User: My target is a phosphoribosylglycinamide synthetase C domain-containing protein from Staphylococcus, and my starting design is an antibody Fv.

Target: DDVVVGVMLASKGYPGSYAKGTKVAGFELNDTYFVSGLRKEDDAFVTSGGRVILALGKGATIEDAQKVAYNNVEKIKSDNLFYRHDIGNKALNK

Starting design: VH: QVQLVQSGAEVKKPGASVKVSCKASGYTFTSYDMHWVRQAPGQGLEWMGRIIPLTGITKYAPRLQDRVTMTRDTSTSTVYMELSSLRSEDTAVYYCASTGENDFYWGQGTTVTVSS VL: DVVMTQSPLSLPVTLGQPASISCKSSQSLLFGSSANSINWFQQRPGQSPRRLIYQASKRDPGVPDRFSGSGSGTDFTLKISRVEAEDVGVYYCLQDTLHSLLFGQGTRLEIK

Here is the predicted structure of the unmutated complex.
Amino acid sequence: DDVVVGVMLASKGYPGSYAKGTKVAGFELNDTYFVSGLRKEDDAFVTSGGRVILALGKGATIEDAQKVAYNNVEKIKSDNLFYRHDIGNKALNK
Amino acid sequence: QVQLVQSGAEVKKPGASVKVSCKASGYTFTSYDMHWVRQAPGQGLEWMGRIIPLTGITKYAPRLQDRVTMTRDTSTSTVYMELSSLRSEDTAVYYCASTGENDFYWGQGTTVTVSS
Amino acid sequence: DVVMTQSPLSLPVTLGQPASISCKSSQSLLFGSSANSINWFQQRPGQSPRRLIYQASKRDPGVPDRFSGSGSGTDFTLKISRVEAEDVGVYYCLQDTLHSLLFGQGTRLEIK
């Protein structure tokens, strides 16, 4: 498949003031998720930066890739992250 | 200005279903989550679920997940919440709420009364 | 599931006096909470909730300065410096999580 969409999950408050050390779970260390601002602490992953994890979706079209990416976001458990709900939208309008 | 306008009050019998609509205006419909929250008489707020309008992806409260369905129509900027197998304890005011990073808007509420 | 716990649940206040409402997030899921996800809502009788505070301490436009929010970690507070008659209603704290909303039970503020 030729199209990849990435949805960045960031610490709430970024780029302003935000908490670090909050737990993030539900993802696997594989080629679906690119970790950035996470560190391992004991048996959990905790946030260490503003931009935390990128969830990827792959598909034949932008619309397919978009849906896969947001389904991968749904697997992530966290109380302290946010993400853009409209990634890929402008490409679909062209 | 942002508005969330919900469909009118409904009276239902136990066992029936109800479908409440919430039409959004004044913002980009696909950029925000849409939640449904209900409030039984004299009680607090109960989260029912959320739909992502762009994709239609839903997440429901575990207590309701086998009876609630949320859908949307992006061409009319409208979300729908359907609750089936109604019981008297489902009598409540049902709210839609649109949320973004720092934005939070409520609909006016829809009273659903379940009585025999 | 993560729970937001408010205290007190009933708050009779003399007109013109201060009021304080506490909200504590559950630690049972251990995902933490941050001030940036914490909101306070006022619901007057028969009305939809109205947001007063977001990000634990920032007032929404049009909200009087007698309302202030504070807190961090799991402990958050809404304060009303001088209660007015129009402040009667139920106050909710809420955490806006990644996929859901978590409400406190509500605090009923009444003039005694």
């Amino acid at each position: 498949d030729d199209v990849v969409v990435g949805v960045m999950l960031a610490s709430k408050g970024y780029p302003g003031s935000y908490a670090k050390g909050t737990k993030v779970a539900g993802f696997e260390l594989n080629d679906t998720y690119f970790v950035s601002g996470l560190r391992k602490e004991d048996d959990a992953f905790v946030t260490s930066g503003g931009r935390v994890i990128l969830a990827l979706g792959k598909g034949a079209t932008i619309e397919d890739a978009q849906k896969v990416a947001y389904n991968n976001v749904e697997k992530i458990k966290s109380d302290n992250l946010f993400y853009r709900h409209d990634i890929g939208n402008k490409a679909l309008n062209k | 200005q942002v508005q969330l306008v919900q469909s009118g009050a409904e009276v239902k019998k136990p066992g029936a279903s109800v479908k409440v609509s919430c039409k959004a205006s004044g913002y980009t419909f696909t950029s925000y989550d849409m939640h449904w929250v209900r409030q039984a008489p004299g009680q607090g707020l109960e989260w029912m679920g959320r739909i992502i309008p762009l994709t239609g992806i839903t997440k429901y409260a575990p207590r309701l997940q086998d009876r609630v369905t949320m859908t949307r129509d992006t061409s009319t900027s409208t979300v729908y919440m359907e609750l089936s197998s109604l019981r008297s304890e489902d009598t409540a005011v049902y709210y839609c709420a649109s949320t973004g990073e720092n934005d939070f808007y409520w609909g006016q509420g829809t009273t659903v009364t379940v009585s025999s | 599931d993560v729970v937001m716990t408010q205290s007190p649940l009933s708050l009779p206040v003399t007109l013109g006096q201060p009021a304080s409402i506490s909200c504590k997030s559950s630690q049972s899921l251990l995902f933490g909470s941050s001030a940036n996800s914490i909101n306070w809502f006022q619901q007057r009788p028969g009305q939809s909730p109205r947001r007063l505070i977001y990000q634990a301490s920032k007032r929404d436009p049009g909200v009087p300065d007698r309302f202030s929010g504070s807190g961090s970690g799991t402990d958050f507070t809404l304060k009303i410096s001088r209660v007015e008659a129009e402040d009667v209603g139920v106050y909710y704290c809420l955490q806006d999580t990644l996929h859901s909303l978590l409400f406190g039970q509500g605090t009923r503020l009444e003039i005694k």

How does the antibody sit on the target?

Expert: Every structure and binding effect here is computed, not measured. Antibody residues carry H: or L: for the heavy or light chain, target residues have no prefix, and numbering is sequential along each chain.

In CDR-H1, H:Thr30, H:Ser31 and H:Asp33 hydrogen-bond to Asn89, Asp86 and His85, respectively. CDR-H2 lies along the helix bearing Tyr70, where H:Arg50 forms a salt bridge with Glu74. CDR-L1 meets the loops around Lys12, Lys23 and Asn80, while CDR-L3 sets L:Leu98 into a largely hydrophobic patch.

User: What happens on changing H: serine 31 to glycine?

Expert: The mutation is predicted to be very harmful. The serine hydrogen-bonds to Asp86, and the variant has no reliable pose. Glycine removes the hydroxyl and may also loosen CDR-H1.

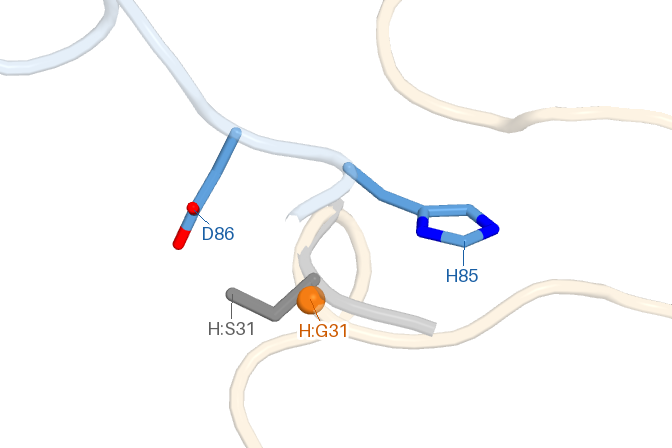
H: serine 31 to glycine is overlaid on the parent pose near His85 and Asp86, with the old residue gray, the new one orange and target residues blue. Only one of the repeated predictions is pictured each time, with dashes for its possible hydrogen bonds; the text counts only contacts that most of the models share.

User: What about H: threonine 55 to lysine with L: serine 34 to histidine?

Expert: This pair underperforms badly in silico. The threonine rests against Tyr70 and the serine hydrogen-bonds to Asn80, but the variant cannot be placed with confidence. Either larger side chain might crowd its site.

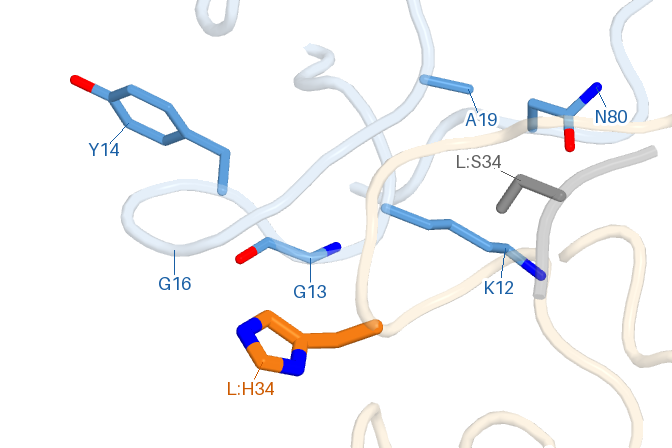
L: serine 34 to histidine is overlaid on the parent pose near Lys12, Ala19 and Asn80.

User: And H: arginine 50 to glutamate with H: isoleucine 57 to aspartate?

Expert: That is computed to be strongly unfavorable. The arginine pairs with Glu74, and the isoleucine lies against Tyr70, Asn71 and Glu74. No dependable pose remains, plausibly because the new carboxylates face an acidic residue, though neither mutation is isolated.

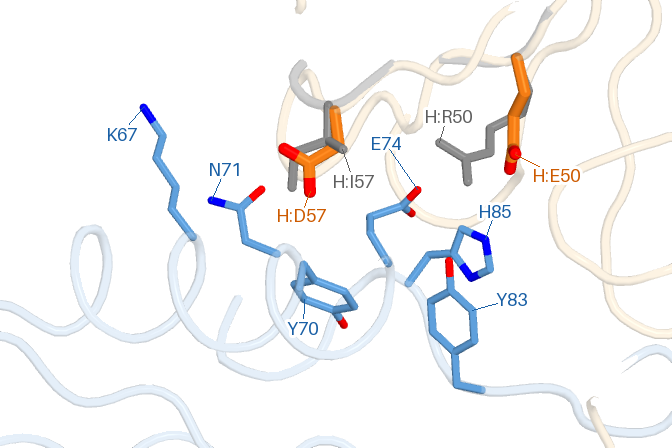
H: arginine 50 to glutamate and H: isoleucine 57 to aspartate are overlaid on the parent pose near Tyr70, Asn71 and Glu74.

User: How does L: phenylalanine 31 to tyrosine fare?

Expert: It is predicted to be harmless, but brings no gain and is not kept. The CDR-L1 ring still touches Lys77 and Ser78, trading Lys23 and Ala25 for Asp79. This mostly polar surface seems to accept either aromatic.

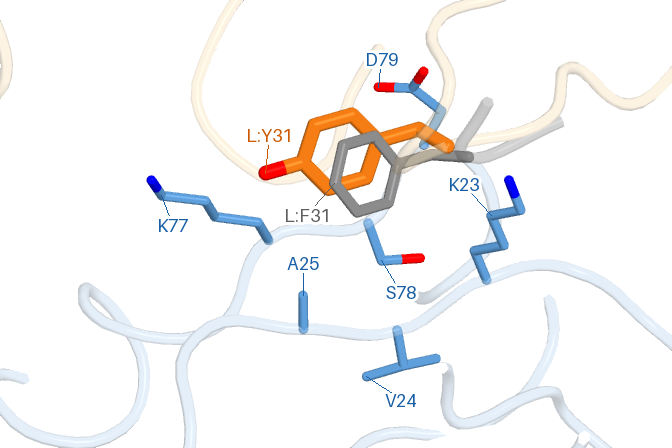
L: phenylalanine 31 to tyrosine is shown with Lys23, Ala25, Lys77, Ser78 and Asp79.

User: What about L: asparagine 36 to glutamine plus L: threonine 97 to histidine?

Expert: Together they are computed to be highly unfavorable. The asparagine hydrogen-bonds to the Lys12 backbone and the threonine touches Asp79, whereas the variant's placement is uncertain. Glutamine's extra length or histidine's ring could be a poor fit.

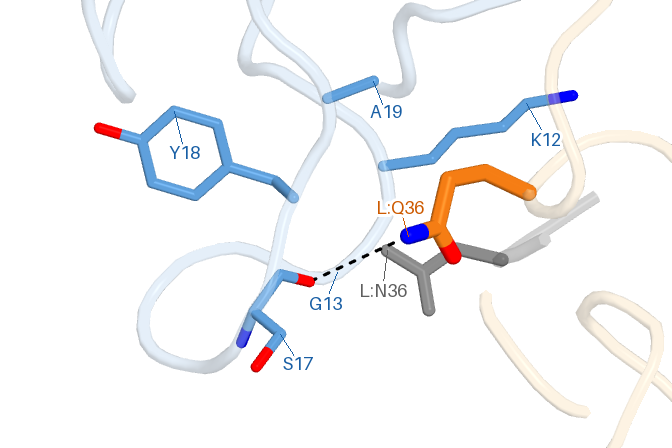
L: asparagine 36 to glutamine appears beside Lys12, Gly13 and Ser17.

User: And L: threonine 97 to arginine?

Expert: The effect is neutral in silico, so the parent sequence stays. Arginine keeps this CDR-L3 position against Asp79 and adds a salt bridge to it. The cost of desolvating the charges may cancel their attraction.

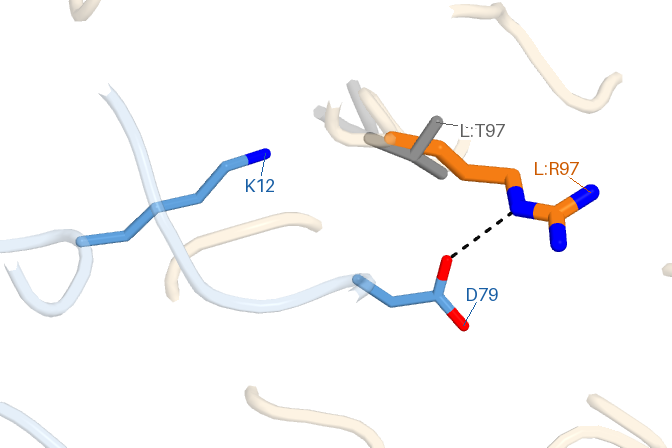
L: threonine 97 to arginine is shown with Lys12 and Asp79.

User: What does H: proline 53 to valine do?

Expert: It is predicted to be severely harmful. The proline has no persistent target contact, so contacts do not explain why the variant lacks a credible pose. Its ring may hold CDR-H2 in the shape its neighbors need.

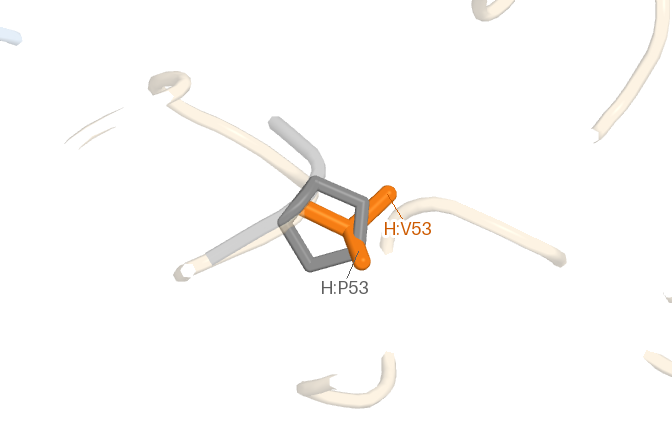
H: proline 53 to valine is overlaid on the parent pose, with no target residue close enough to draw.

User: How about L: serine 33 to glutamate?

Expert: In silico, it underperforms by a wide margin. The serine only grazes Asn80, yet with glutamate no trustworthy pose emerges. So slight a contact explains little, but this part of CDR-L1 may need a small residue.

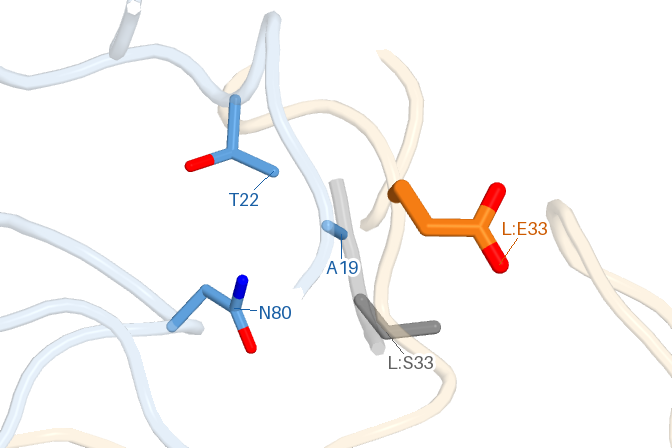
L: serine 33 to glutamate appears with Ala19, Thr22 and Asn80.

User: And L: serine 33 to arginine with L: leucine 98 to glycine?

Expert: The combination is computed to be very unfavorable. The leucine nestles among Leu9, Ile76, Ser78, Leu81 and Tyr83, and the variant has no settled pose. Glycine would leave that patch uncovered, although a bulky arginine near Asn80 could also contribute.

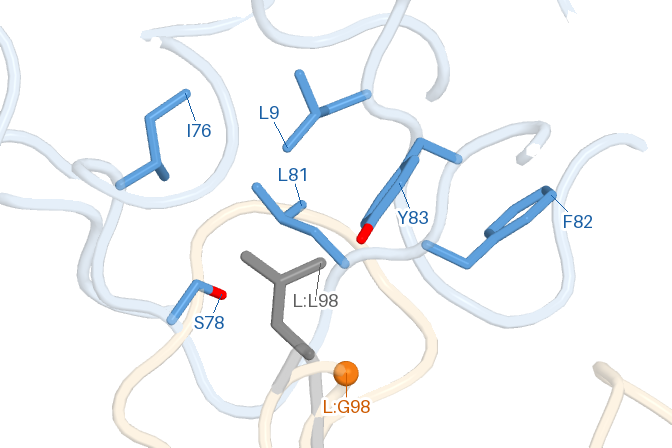
L: leucine 98 to glycine is overlaid on the parent pose among Leu9, Ile76, Leu81 and Tyr83.

User: What about L: asparagine 36 to phenylalanine?

Expert: This one is predicted to be harmless, without displacing the parent sequence. The hydrogen bond to the Lys12 backbone goes, and the ring spreads over Lys12, Gly13, Ser17, Tyr18 and Ala19. L:Thr97 also leaves Asp79. The broader packing may just offset those losses.

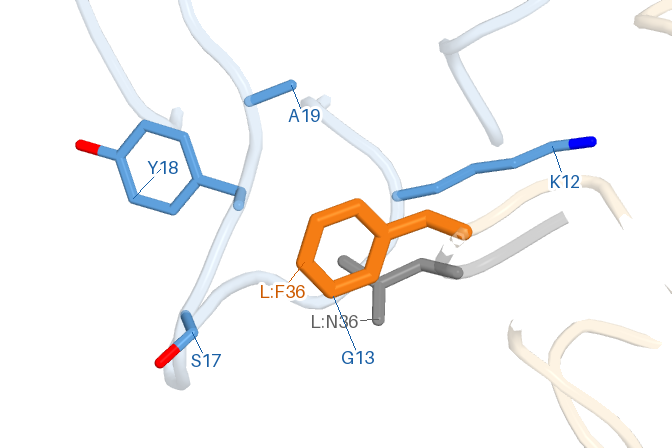
L: asparagine 36 to phenylalanine is shown with Lys12, Gly13, Ser17, Tyr18 and Ala19.

User: What happens with L: aspartate 96 to glutamate plus L: threonine 97 to arginine?

Expert: This variant outperforms in silico and becomes the parent sequence. L:Glu96 keeps the hydrogen bond from its own backbone to Lys12, and L:Arg97 turns a simple contact with Asp79 into a salt bridge. Since arginine alone is neutral, the glutamate appears to matter, by itself or in combination. Its unchanged contact does not reveal why.

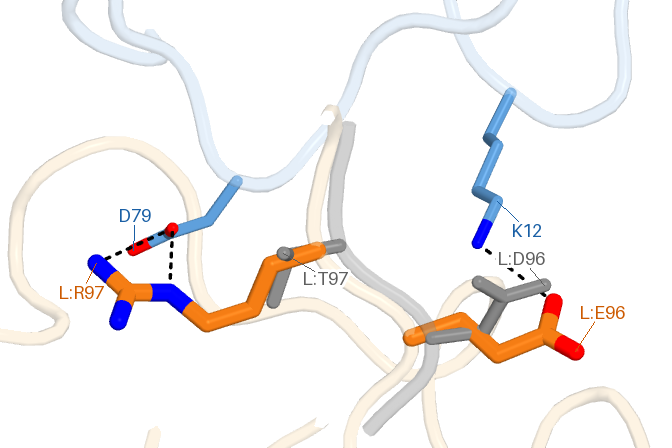
L: aspartate 96 to glutamate and L: threonine 97 to arginine appear with Lys12 and Asp79.

User: And L: leucine 29 to glutamate?

Expert: The mutation is predicted to be helpful and is carried forward. The leucine has no lasting target contact, while glutamate forms a salt bridge with Lys23, a likely source of the gain. Nearby, L:Phe31 leaves Lys77 and picks up Gly21 and Val46, and in the heavy chain H:Ser31 settles against Asp86.

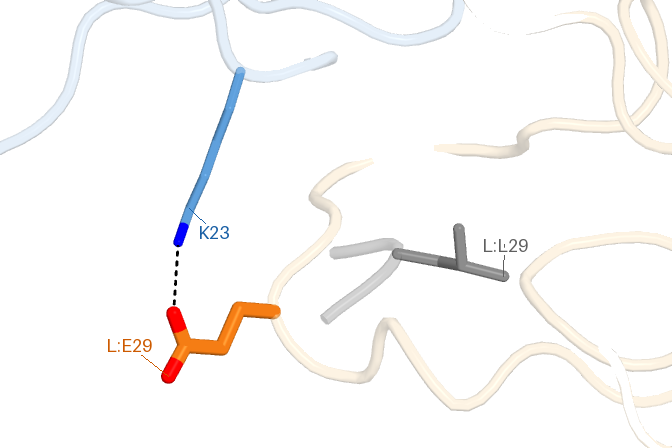
L: leucine 29 to glutamate is shown near Lys23, with the old binder overlaid on the new pose.

User: How does H: threonine 55 to valine fare?

Expert: It is computed to be favorable and joins the parent sequence. By now the threonine touches Gln66, Lys67 and Tyr70, and valine does the same. Swapping a hydroxyl for a methyl preserves the branched shape and probably better suits the tyrosine ring and the neighboring aliphatic stems. Elsewhere, H:Ile52 gains contact with His85, while H:Leu54 loses Asn89 and L:Phe31 loses Val46.

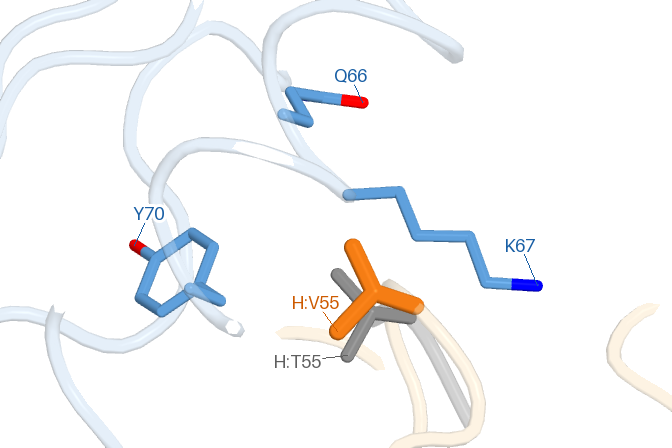
H: threonine 55 to valine appears beside Gln66, Lys67 and Tyr70.

User: What about H: aspartate 33 to tyrosine with L: glutamate 96 to arginine?

Expert: The pair is predicted to be very harmful and is dropped. H:Asp33 hydrogen-bonds to His85, whereas tyrosine does so through its backbone and adds a bond to Tyr83. L:Arg96 retains the backbone bond to Lys12. L:Phe31 gains Ala25, Lys77 and Asn80, but H:Ile52 loses His85 and L:His99 loses its bond to the Glu74 backbone. Tyrosine's bulk or a positive charge near Lys12 might be responsible.

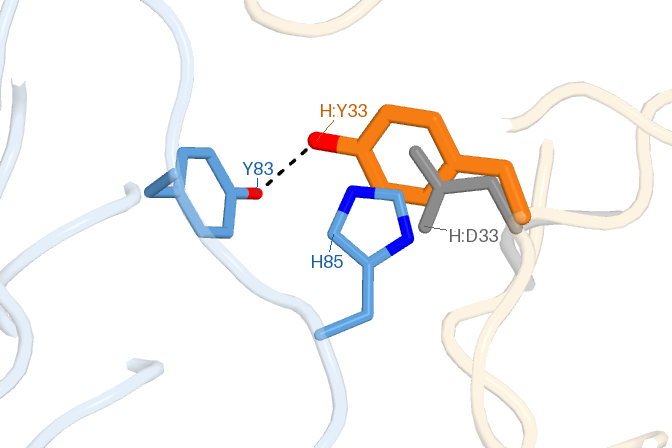
H: aspartate 33 to tyrosine is shown with Tyr83 and His85.

User: And L: histidine 99 to isoleucine?

Expert: It greatly underperforms the parent sequence in silico. This CDR-L3 histidine lies against Val73 and Glu74 and hydrogen-bonds to the backbones of Glu74 and Ile76. Isoleucine merely touches Glu74. H:Ile52 gains Tyr70 and L:Leu98 loses Ser78, but the likelier cost is leaving those backbone groups without their partner.

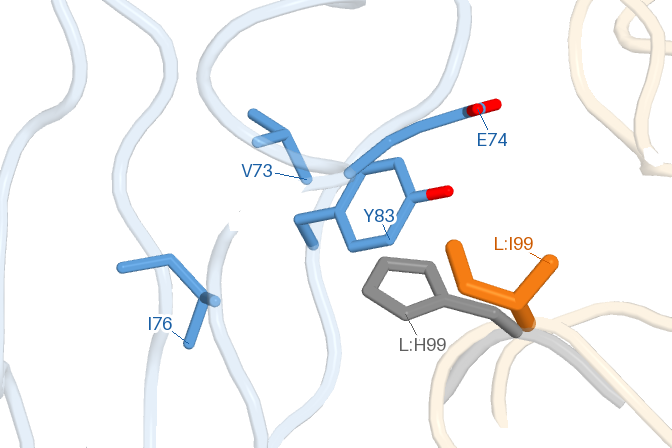
L: histidine 99 to isoleucine appears with Val73, Glu74 and Ile76.

User: What about L: histidine 99 to lysine?

Expert: Lysine is computed to be unfavorable, though less so than isoleucine, and histidine stays. Both backbone hydrogen bonds and the packing against Glu74 survive, but the Val73 contact goes. H:Ile52 also loses His85, and L:Leu98 loses Ser78. The two replacements suggest that hydrogen bonding and the ring's fit each contribute.

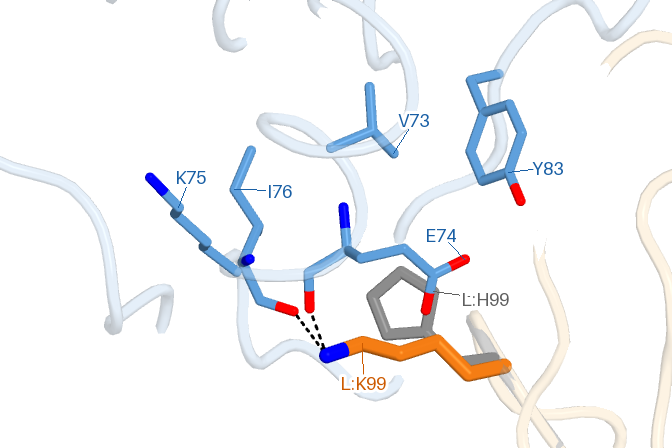
L: histidine 99 to lysine is shown with Val73, Glu74 and Ile76.

User: Which design is best overall, and what does this target want?

Expert: The best combines H: threonine 55 to valine, L: leucine 29 to glutamate, L: aspartate 96 to glutamate and L: threonine 97 to arginine. It far outperforms the starting design in silico, with a confidently modelled interface.

Final design: VH: QVQLVQSGAEVKKPGASVKVSCKASGYTFTSYDMHWVRQAPGQGLEWMGRIIPLVGITKYAPRLQDRVTMTRDTSTSTVYMELSSLRSEDTAVYYCASTGENDFYWGQGTTVTVSS VL: DVVMTQSPLSLPVTLGQPASISCKSSQSELFGSSANSINWFQQRPGQSPRRLIYQASKRDPGVPDRFSGSGSGTDFTLKISRVEAEDVGVYYCLQERLHSLLFGQGTRLEIK

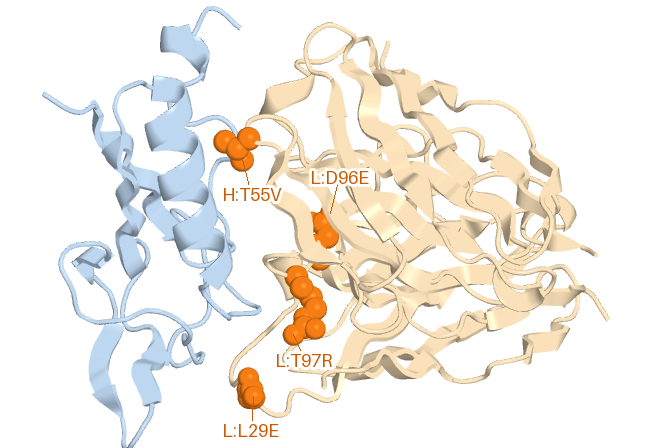
The whole final complex shows the target in pale blue and the binder in pale orange, with side chains that differ from the start as orange spheres.

On the heavy chain, the predictions favor small hydrogen-bonding residues facing His85, Asp86 and Asn89, as H:Asp33, H:Ser31 and H:Thr30 provide. Along the Tyr70 helix, they favor nonpolar H:Val55 and H:Ile57, with positive H:Arg50 opposite Glu74.

On the light chain, they favor hydrophobic L:Leu98 in the patch around Leu81, the hydrogen-bonding ring of L:His99 by Glu74 and Ile76, and L:Glu96 together with L:Arg97 near Lys12 and Asp79. Acidic L:Glu29 is also preferred, although its salt bridge to Lys23 does not persist in the final model, where L:Leu30 and L:Phe31 touch that lysine. L:Phe31 tolerates tyrosine and L:Asn36 tolerates phenylalanine, without gain.

The predictions argue against glycine at H:Ser31, valine at H:Pro53, long charged residues at L:Ser33, and isoleucine or lysine at L:His99. Less certainly, because the evidence comes from paired mutations, they discourage acids facing Glu74, bulk at H:Asp33, charge reversal at L:Glu96 and removing the L:Leu98 side chain.